User: Which surface does this nanobody cover on its target, a DUF2141 domain-containing protein from Cyclobacteriaceae?

Target: MFQLIFLLISLFSFQSNQASLELRIENAKNDQGLVRVLVFNQADGFPDKAGKAVRMANLSIKNKIAVITFDDLPPGNYAIAVFHDSSKSGKIRTNLVGFPLDRYGFSNNATGIMGPPSFEKAAFPITTGKNSITISMR

Starting nanobody: EVQLVESGGGLVQPGGSLRLSCAASDYISRVSAVGWYRQAPGKGREFVAAILRGGKTLYADSVKGRFTISRDNSKNTVYLQMNSLRAEDTAVYYCAALDRYNPFKRYWGQGTQVTVSS

Folding the sequences together gives this model.
Amino acid sequence: MFQLIFLLISLFSFQSNQASLELRIENAKNDQGLVRVLVFNQADGFPDKAGKAVRMANLSIKNKIAVITFDDLPPGNYAIAVFHDSSKSGKIRTNLVGFPLDRYGFSNNATGIMGPPSFEKAAFPITTGKNSITISMR
Amino acid sequence: EVQLVESGGGLVQPGGSLRLSCAASDYISRVSAVGWYRQAPGKGREFVAAILRGGKTLYADSVKGRFTISRDNSKNTVYLQMNSLRAEDTAVYYCAALDRYNPFKRYWGQGTQVTVSS
Repeated sequence: MFQLIFLLISLFSFQSNQASLELRIENAKNDQGLVRVLVFNQADGFPDKAGKAVRMANLSIKNKIAVITFDDLPPGNYAIAVFHDSSKSGKIRTNLVGFPLDRYGFSNNATGIMGPPSFEKAAFPITTGKNSITISMR
Repeated sequence: EVQLVESGGGLVQPGGSLRLSCAASDYISRVSAVGWYRQAPGKGREFVAAILRGGKTLYADSVKGRFTISRDNSKNTVYLQMNSLRAEDTAVYYCAALDRYNPFKRYWGQGTQVTVSS
């Protein structure tokens, strides 16, 4: 009588082969209002077209810091834009000359000379498993 | 929507001069800055010069003392005077403008070719 040999292929599901990102946003002006977050995986629409973002968040602020974890991210290159919406208006405030009055930032703490940085300058890799990044607003 | 139209590009010998113009459809009411970027073949766009709404000017180190940015508000036009041109100044020059009310929104012109060669 032949015993039936079960080949147990232990398929460790790659359910965890997606990525998570812990985002820490520092240097808010105060704890009033929200930090608004747009996450992009392409240059098109970065940094301001919400319809082109792959993730969005509106974060409360405590001790001038906002934190979020984004789950279920495909591995790849991402760039993030944030601002402290102190008035909850939904838009970054500017003075009469057009300079921002609200604090803001980009991944890699990227900067532009005349306007925002490029996606490529702000881009960082997200790999399978846990990722973390800090943005210090200015 | 701000529209930007560049002109003034061309072929010039080393040591020569060119003046680029950028006409803006809605310069005074919609932009906080106007300036120039350039892109040489196989390279990314790099900042050249800008004039802010308040009149302050900014220059890349590579062009300081050779290039001068100015504007004529009556014509909604910004100029880039390029003197002492070198072969490394060869590039497509793009006018760019920064939206007055959304500092993350930038407008681009179509570009004008500048070629410095003997």

Reply: It covers a largely hydrophobic surface made of target loops around Pro47, Ile92 to Pro100 and Ile113 to Pro116, plus strand residues Tyr104 and Phe106. Numbering is sequential along each chain, not an antibody scheme. Every structure and binding verdict here is computed rather than measured.

User: The first round changes binder Gly35 to Pro in CDR1 and, in CDR3, Leu98 to His, Pro103 to Phe and Arg106 to Ala. On the target, Gly35 grazes Met114, Leu98 meets Gly115, Pro103 rests against Ile92, Thr94 and Pro100, and Arg106 hydrogen-bonds to the Met114 and Pro116 backbone. Is an improvement predicted?

Reply: No, a large step backward. No reliable pose emerges, so no single substitution can be blamed.

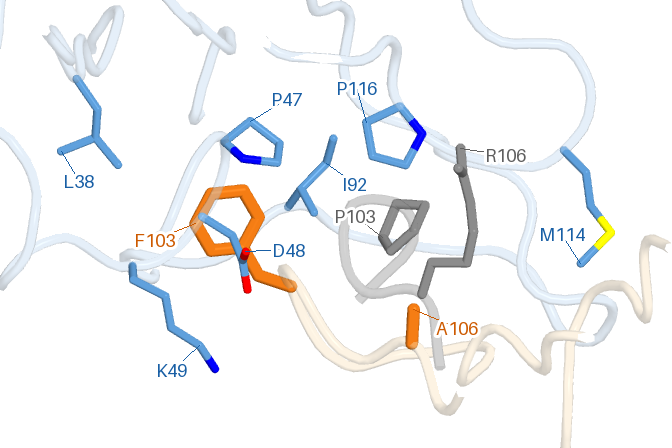
Binder Pro103 to Phe and Arg106 to Ala, overlaid on the earlier pose, with old side chains gray, new ones orange and target residues, including Ile92, Met114 and Pro116, blue. Dashes in these pictures mark polar contacts in a single prediction; the text follows the consensus of the predictions, so the two can differ.

User: Next are Pro103 to Leu and Phe104 to Met. Beside the proline, binder Phe104 nestles among target Pro47, Ile92, Tyr104 and Phe106. True or false: predicted binding is weaker than at the start.

Reply: True, much weaker, with no dependable placement. These two rings may supply a shape that flexible side chains cannot.

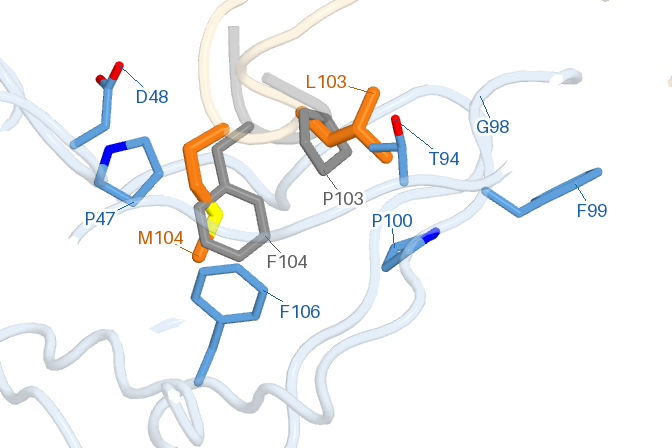
Binder Pro103 to Leu and Phe104 to Met, with target Pro47, Thr94, Pro100 and Phe106.

User: Predicted gain, loss or no change from Ala97 to Phe and Arg100 to Asn in CDR3? Ala97 brushes target Met114, and Arg100 hydrogen-bonds to the target's Leu96 backbone.

Reply: A large loss. The pose is uncertain, but phenylalanine may crowd the loop's base, and asparagine lacks arginine's reach.

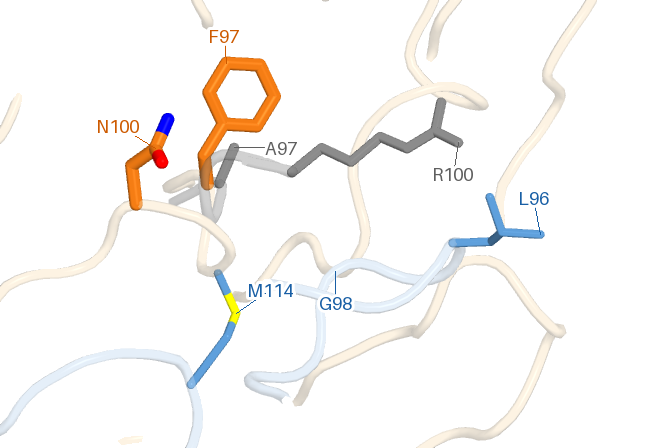
Binder Ala97 to Phe and Arg100 to Asn, overlaid on the earlier pose, with target Leu96, Gly98 and Met114.

User: Are Arg53 to Ser and Leu98 to Ile expected to improve things? Arg53, in CDR2, lies against target Val97, and Leu98 against target Gly115.

Reply: No, they are a big setback. Without a trustworthy pose, the contacts cannot say why.

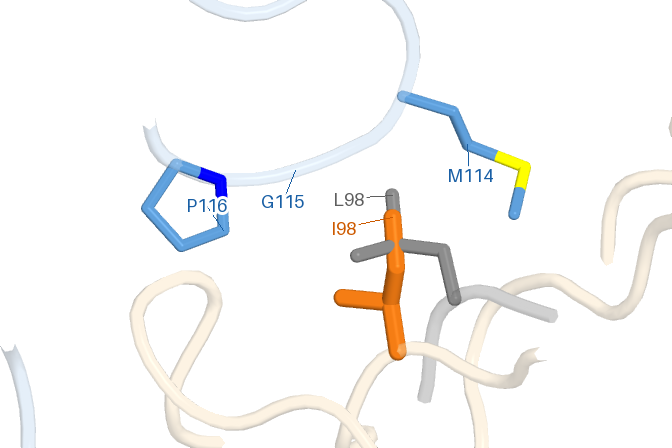
Binder Leu98 to Ile, with target Met114, Gly115 and Pro116.

User: Take Tyr101 to Asn and Arg106 to Asp in CDR3. Tyr101 skims target Ile92 and Thr94, while Arg106 lies along target Met114 to Pro116. True or false: modelled binding weakens.

Reply: True, greatly, and no convincing pose remains. Aspartate's side chain cannot donate arginine's hydrogen bonds, which may contribute. The starting nanobody is still the working design.

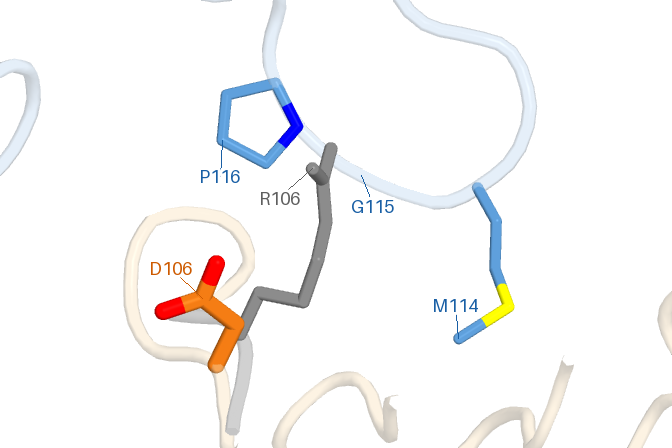
Binder Arg106 to Asp, overlaid on the earlier pose, with target Met114, Gly115 and Pro116.

User: At the same positions, do Tyr101 to Gly and Arg106 to Tyr give a predicted gain, loss or no change?

Reply: A large gain, and this becomes the working design. Tyr106 lies across target Met114, Gly115 and Pro116, hydrogen-bonding to the backbone of the latter two. Gly101 still only skims the target. Binder Leu98 picks up target Met114, while framework Tyr37 loses its hydrogen bond there. A flat ring plausibly suits this glycine-proline stretch, though either substitution could contribute.

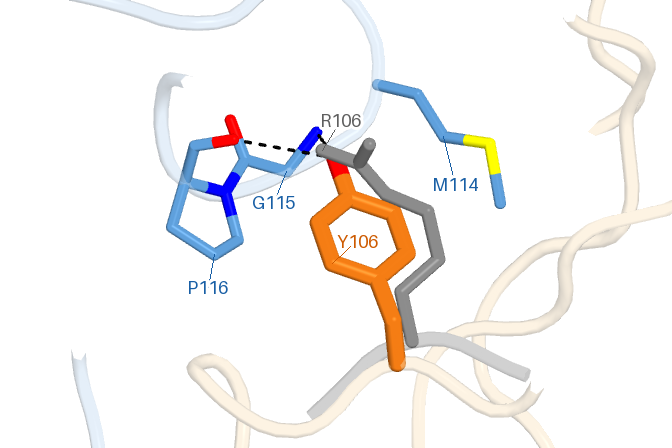
Binder Arg106 to Tyr, with target Met114, Gly115 and Pro116.

User: Are Val34 to Met in CDR1 and Leu58 to Lys in CDR2 predicted to beat that? The old residues lightly touch target Met114 and Ile113, respectively.

Reply: No, the result is roughly equal, and neither is kept. Met34 stays marginal. Lys58 meets target Ile113 and hydrogen-bonds to its backbone, with no evident net benefit.

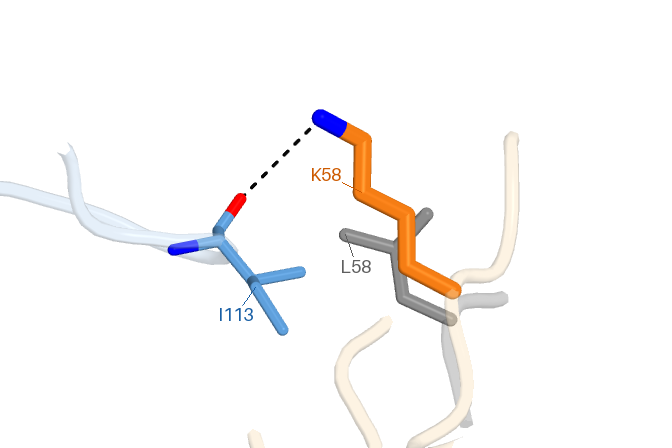
Binder Leu58 to Lys, with target Ile113.

User: Now Arg53 to Gln and Ala97 to Arg. Arg53 leans on target Val97, and Ala97 hardly reaches target Met114. True or false: computed binding is looser.

Reply: True, it is looser. Gln53 and Arg97 keep similar contacts, and binder Ser32 even gains contacts with target Val97 and Phe99, so the interface leaves this loss unexplained.

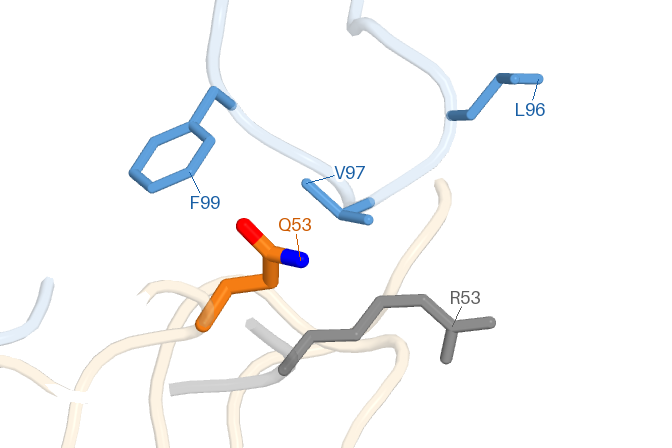
Binder Arg53 to Gln, with target Leu96, Val97 and Phe99.

User: This round pairs Leu52 to Phe with Leu58 to Lys in CDR2. In the working design, Leu52 has no steady contact and Leu58 grazes target Ile113. Predicted gain, loss or no change?

Reply: A gain, and both carry forward. Phe52 reaches target Met114, and Lys58 rests on target Ile113. Since Lys58 brings no gain alongside Met34, the likelier cause is the aromatic ring against methionine, a commonly favorable pairing.

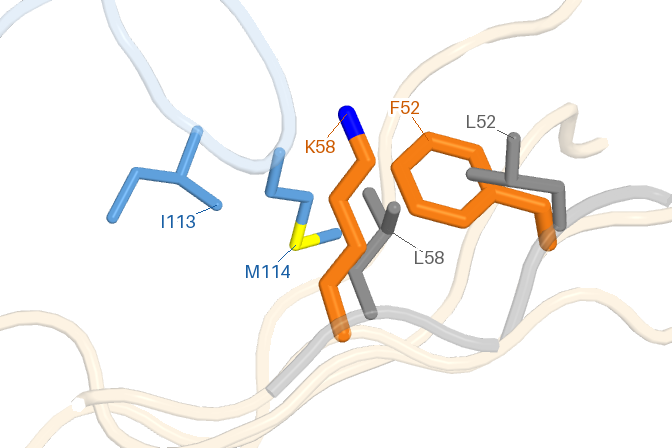
Binder Leu52 to Phe and Leu58 to Lys, with target Ile113 and Met114.

User: Is an improvement expected from Arg100 to Leu and Tyr106 to Ala? Arg100 now hydrogen-bonds to target Thr94 and Leu96 and touches Val97, while Tyr106 covers target Met114 to Pro116.

Reply: No, a long step backward, without a credible pose. Losing both arginine's polar tip and tyrosine's ring probably loosens the hold on two target loops.

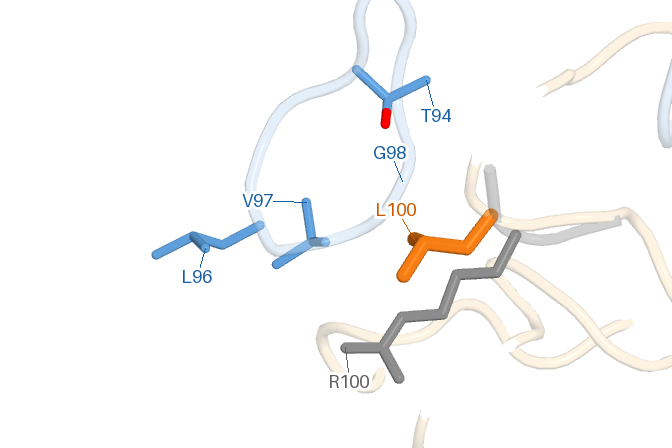
Binder Arg100 to Leu, with target Thr94, Leu96 and Val97.

User: Consider Ser32 to Ile, Lys58 to Ala, Asn102 to Ser and Phe104 to Leu, spanning all three CDRs. Ser32 brushes target Val97 and Gly98, Lys58 meets target Ile113, Asn102 skims target Asp48 and Ile92, and Phe104 sits by target Pro47 and Phe106. True or false: predicted affinity falls.

Reply: True, sharply, and the binder cannot be placed reliably. Losing the Phe104 ring is one suspect among four.

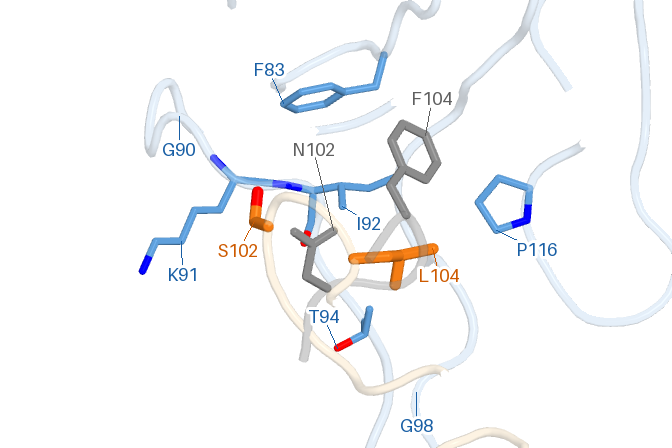
Binder Phe104 to Leu and Asn102 to Ser, overlaid on the earlier pose, with target Phe83, Ile92 and Thr94.

User: Predicted gain, loss or no change from Arg30 to Ser and Val34 to Met in CDR1, with Gly54 to Thr and Thr57 to Ile in CDR2? Val34 grazes target Met114, and the others lack steady contacts.

Reply: A gain, and all four join the working design. Thr54 settles against target Val97, and binder Ala96 now meets target Met114. Met34 remains marginal, while Ser30 and Ile57 make no lasting contact. Threonine's methyl group may suit the hydrophobic valine, but its effect is not isolated.

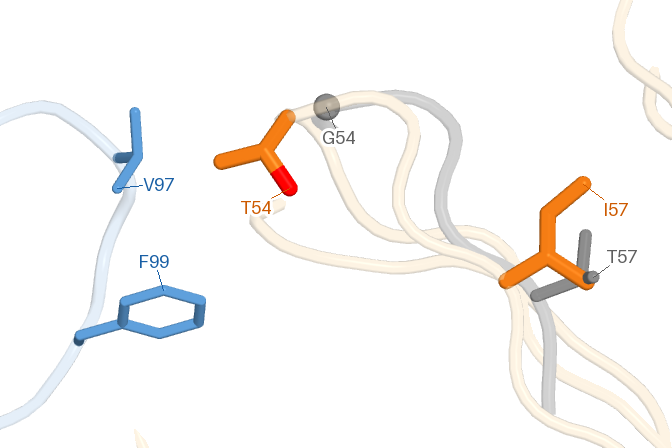
Binder Gly54 to Thr and Thr57 to Ile, with target Val97 and Phe99.

User: Are Gly101 to Tyr and Tyr106 to Arg, restoring the original residues, predicted to help now? Gly101 skims target Ile92 and Thr94, and Tyr106 spans target Met114 to Pro116.

Reply: No, they are a large step back. Arg106 hydrogen-bonds to the target backbone and binder Tyr37 regains its bond, but arginine packs only against target Pro116. Binder Ser32, Phe52 and Arg53 also lose contacts. This suggests broad packing matters more here than the recovered hydrogen bond.

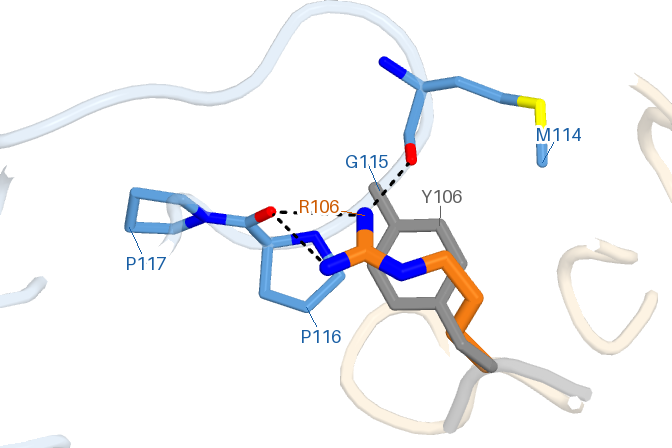
Binder Tyr106 to Arg, with target Met114 through Pro117.

User: Another round combines Ser32 to Leu, Thr54 to Asp, Arg100 to Lys and Phe104 to Leu. Ser32 meets target Gly98, Thr54 target Val97, Arg100 target Thr94, Leu96 and Val97, and Phe104 its hydrophobic cluster. True or false: expected binding is weaker.

Reply: True, far weaker. Leu32 only brushes target Val97, while Asp54 stays against it. Lys100 has no steady contact, and Leu104 leaves the cluster for target Pro116. Positive charge alone may not replace arginine, nor hydrophobicity phenylalanine, though the four effects are entangled.

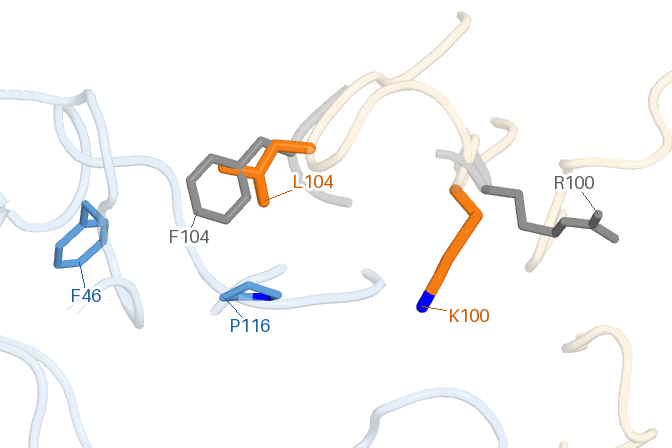
Binder Phe104 to Leu and Arg100 to Lys, the old binder overlaid on the new pose, with target Phe46 and Pro116.

User: Predicted gain, loss or no change from Leu98 to His and Phe104 to Tyr? Leu98 touches target Met114 and Gly115, and Phe104 touches target Pro47, Ile92, Tyr104 and Phe106.

Reply: A large loss. His98 keeps its contacts and adds a hydrogen bond to the target's Met114 backbone. The new tyrosine trades target Tyr104 for Asp48, and binder Ser32 and Ala96 lose their packing. Burying polar groups at these hydrophobic sites may cost more than it returns.

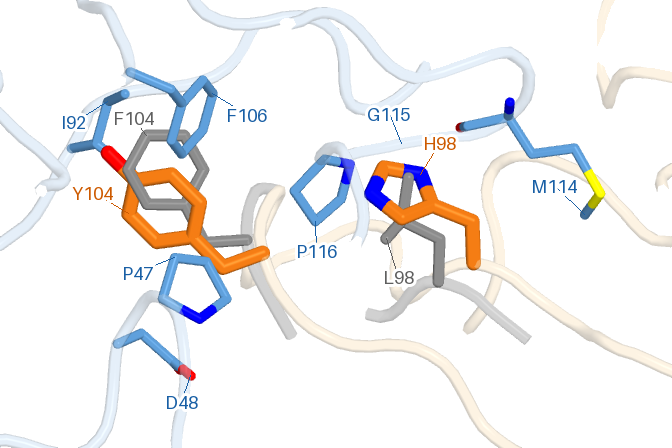
Binder Leu98 to His and Phe104 to Tyr, with target Pro47, Asp48, Ile92, Phe106 and Met114.

User: Which design is best overall?

Reply: The working design carrying Arg30 to Ser, Val34 to Met, Leu52 to Phe, Gly54 to Thr, Thr57 to Ile, Leu58 to Lys, Tyr101 to Gly and Arg106 to Tyr. It is predicted to bind far better than the start, with a confidently modelled interface.

Its sequence: EVQLVESGGGLVQPGGSLRLSCAASDYISSVSAMGWYRQAPGKGREFVAAIFRTGKIKYADSVKGRFTISRDNSKNTVYLQMNSLRAEDTAVYYCAALDRGNPFKYYWGQGTQVTVSS

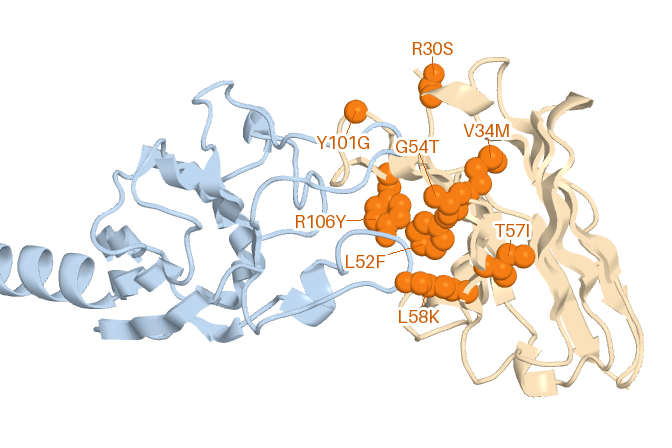
The whole final complex, target pale blue and binder pale orange, with side chains that differ from the start as orange spheres.

User: What does this target want from a binder?

Reply: The predictions favor broad packing over target Ile113 to Pro116. On the binder, that means aromatic Phe47, Phe52 and Tyr106, the last paired with Gly101, together with aliphatic Leu98, small alanines at 33, 50 and 96, and the long chain of Lys58. Along target Thr94 to Gly98, they favor binder Arg100 for its reach and hydrogen bonding, with Ser32, Arg53 and Thr54 packing nearby. The rings of binder Pro103 and Phe104 fit the hydrophobic patch around target Ile92.

They disfavor variants that replace binder Leu98, Arg100, Pro103, Phe104 or Tyr106, shorten Arg53 or enlarge Ala97, and extra hydrogen bonds do not reliably help. Every round combines substitutions, so each preference for a single position remains an inference.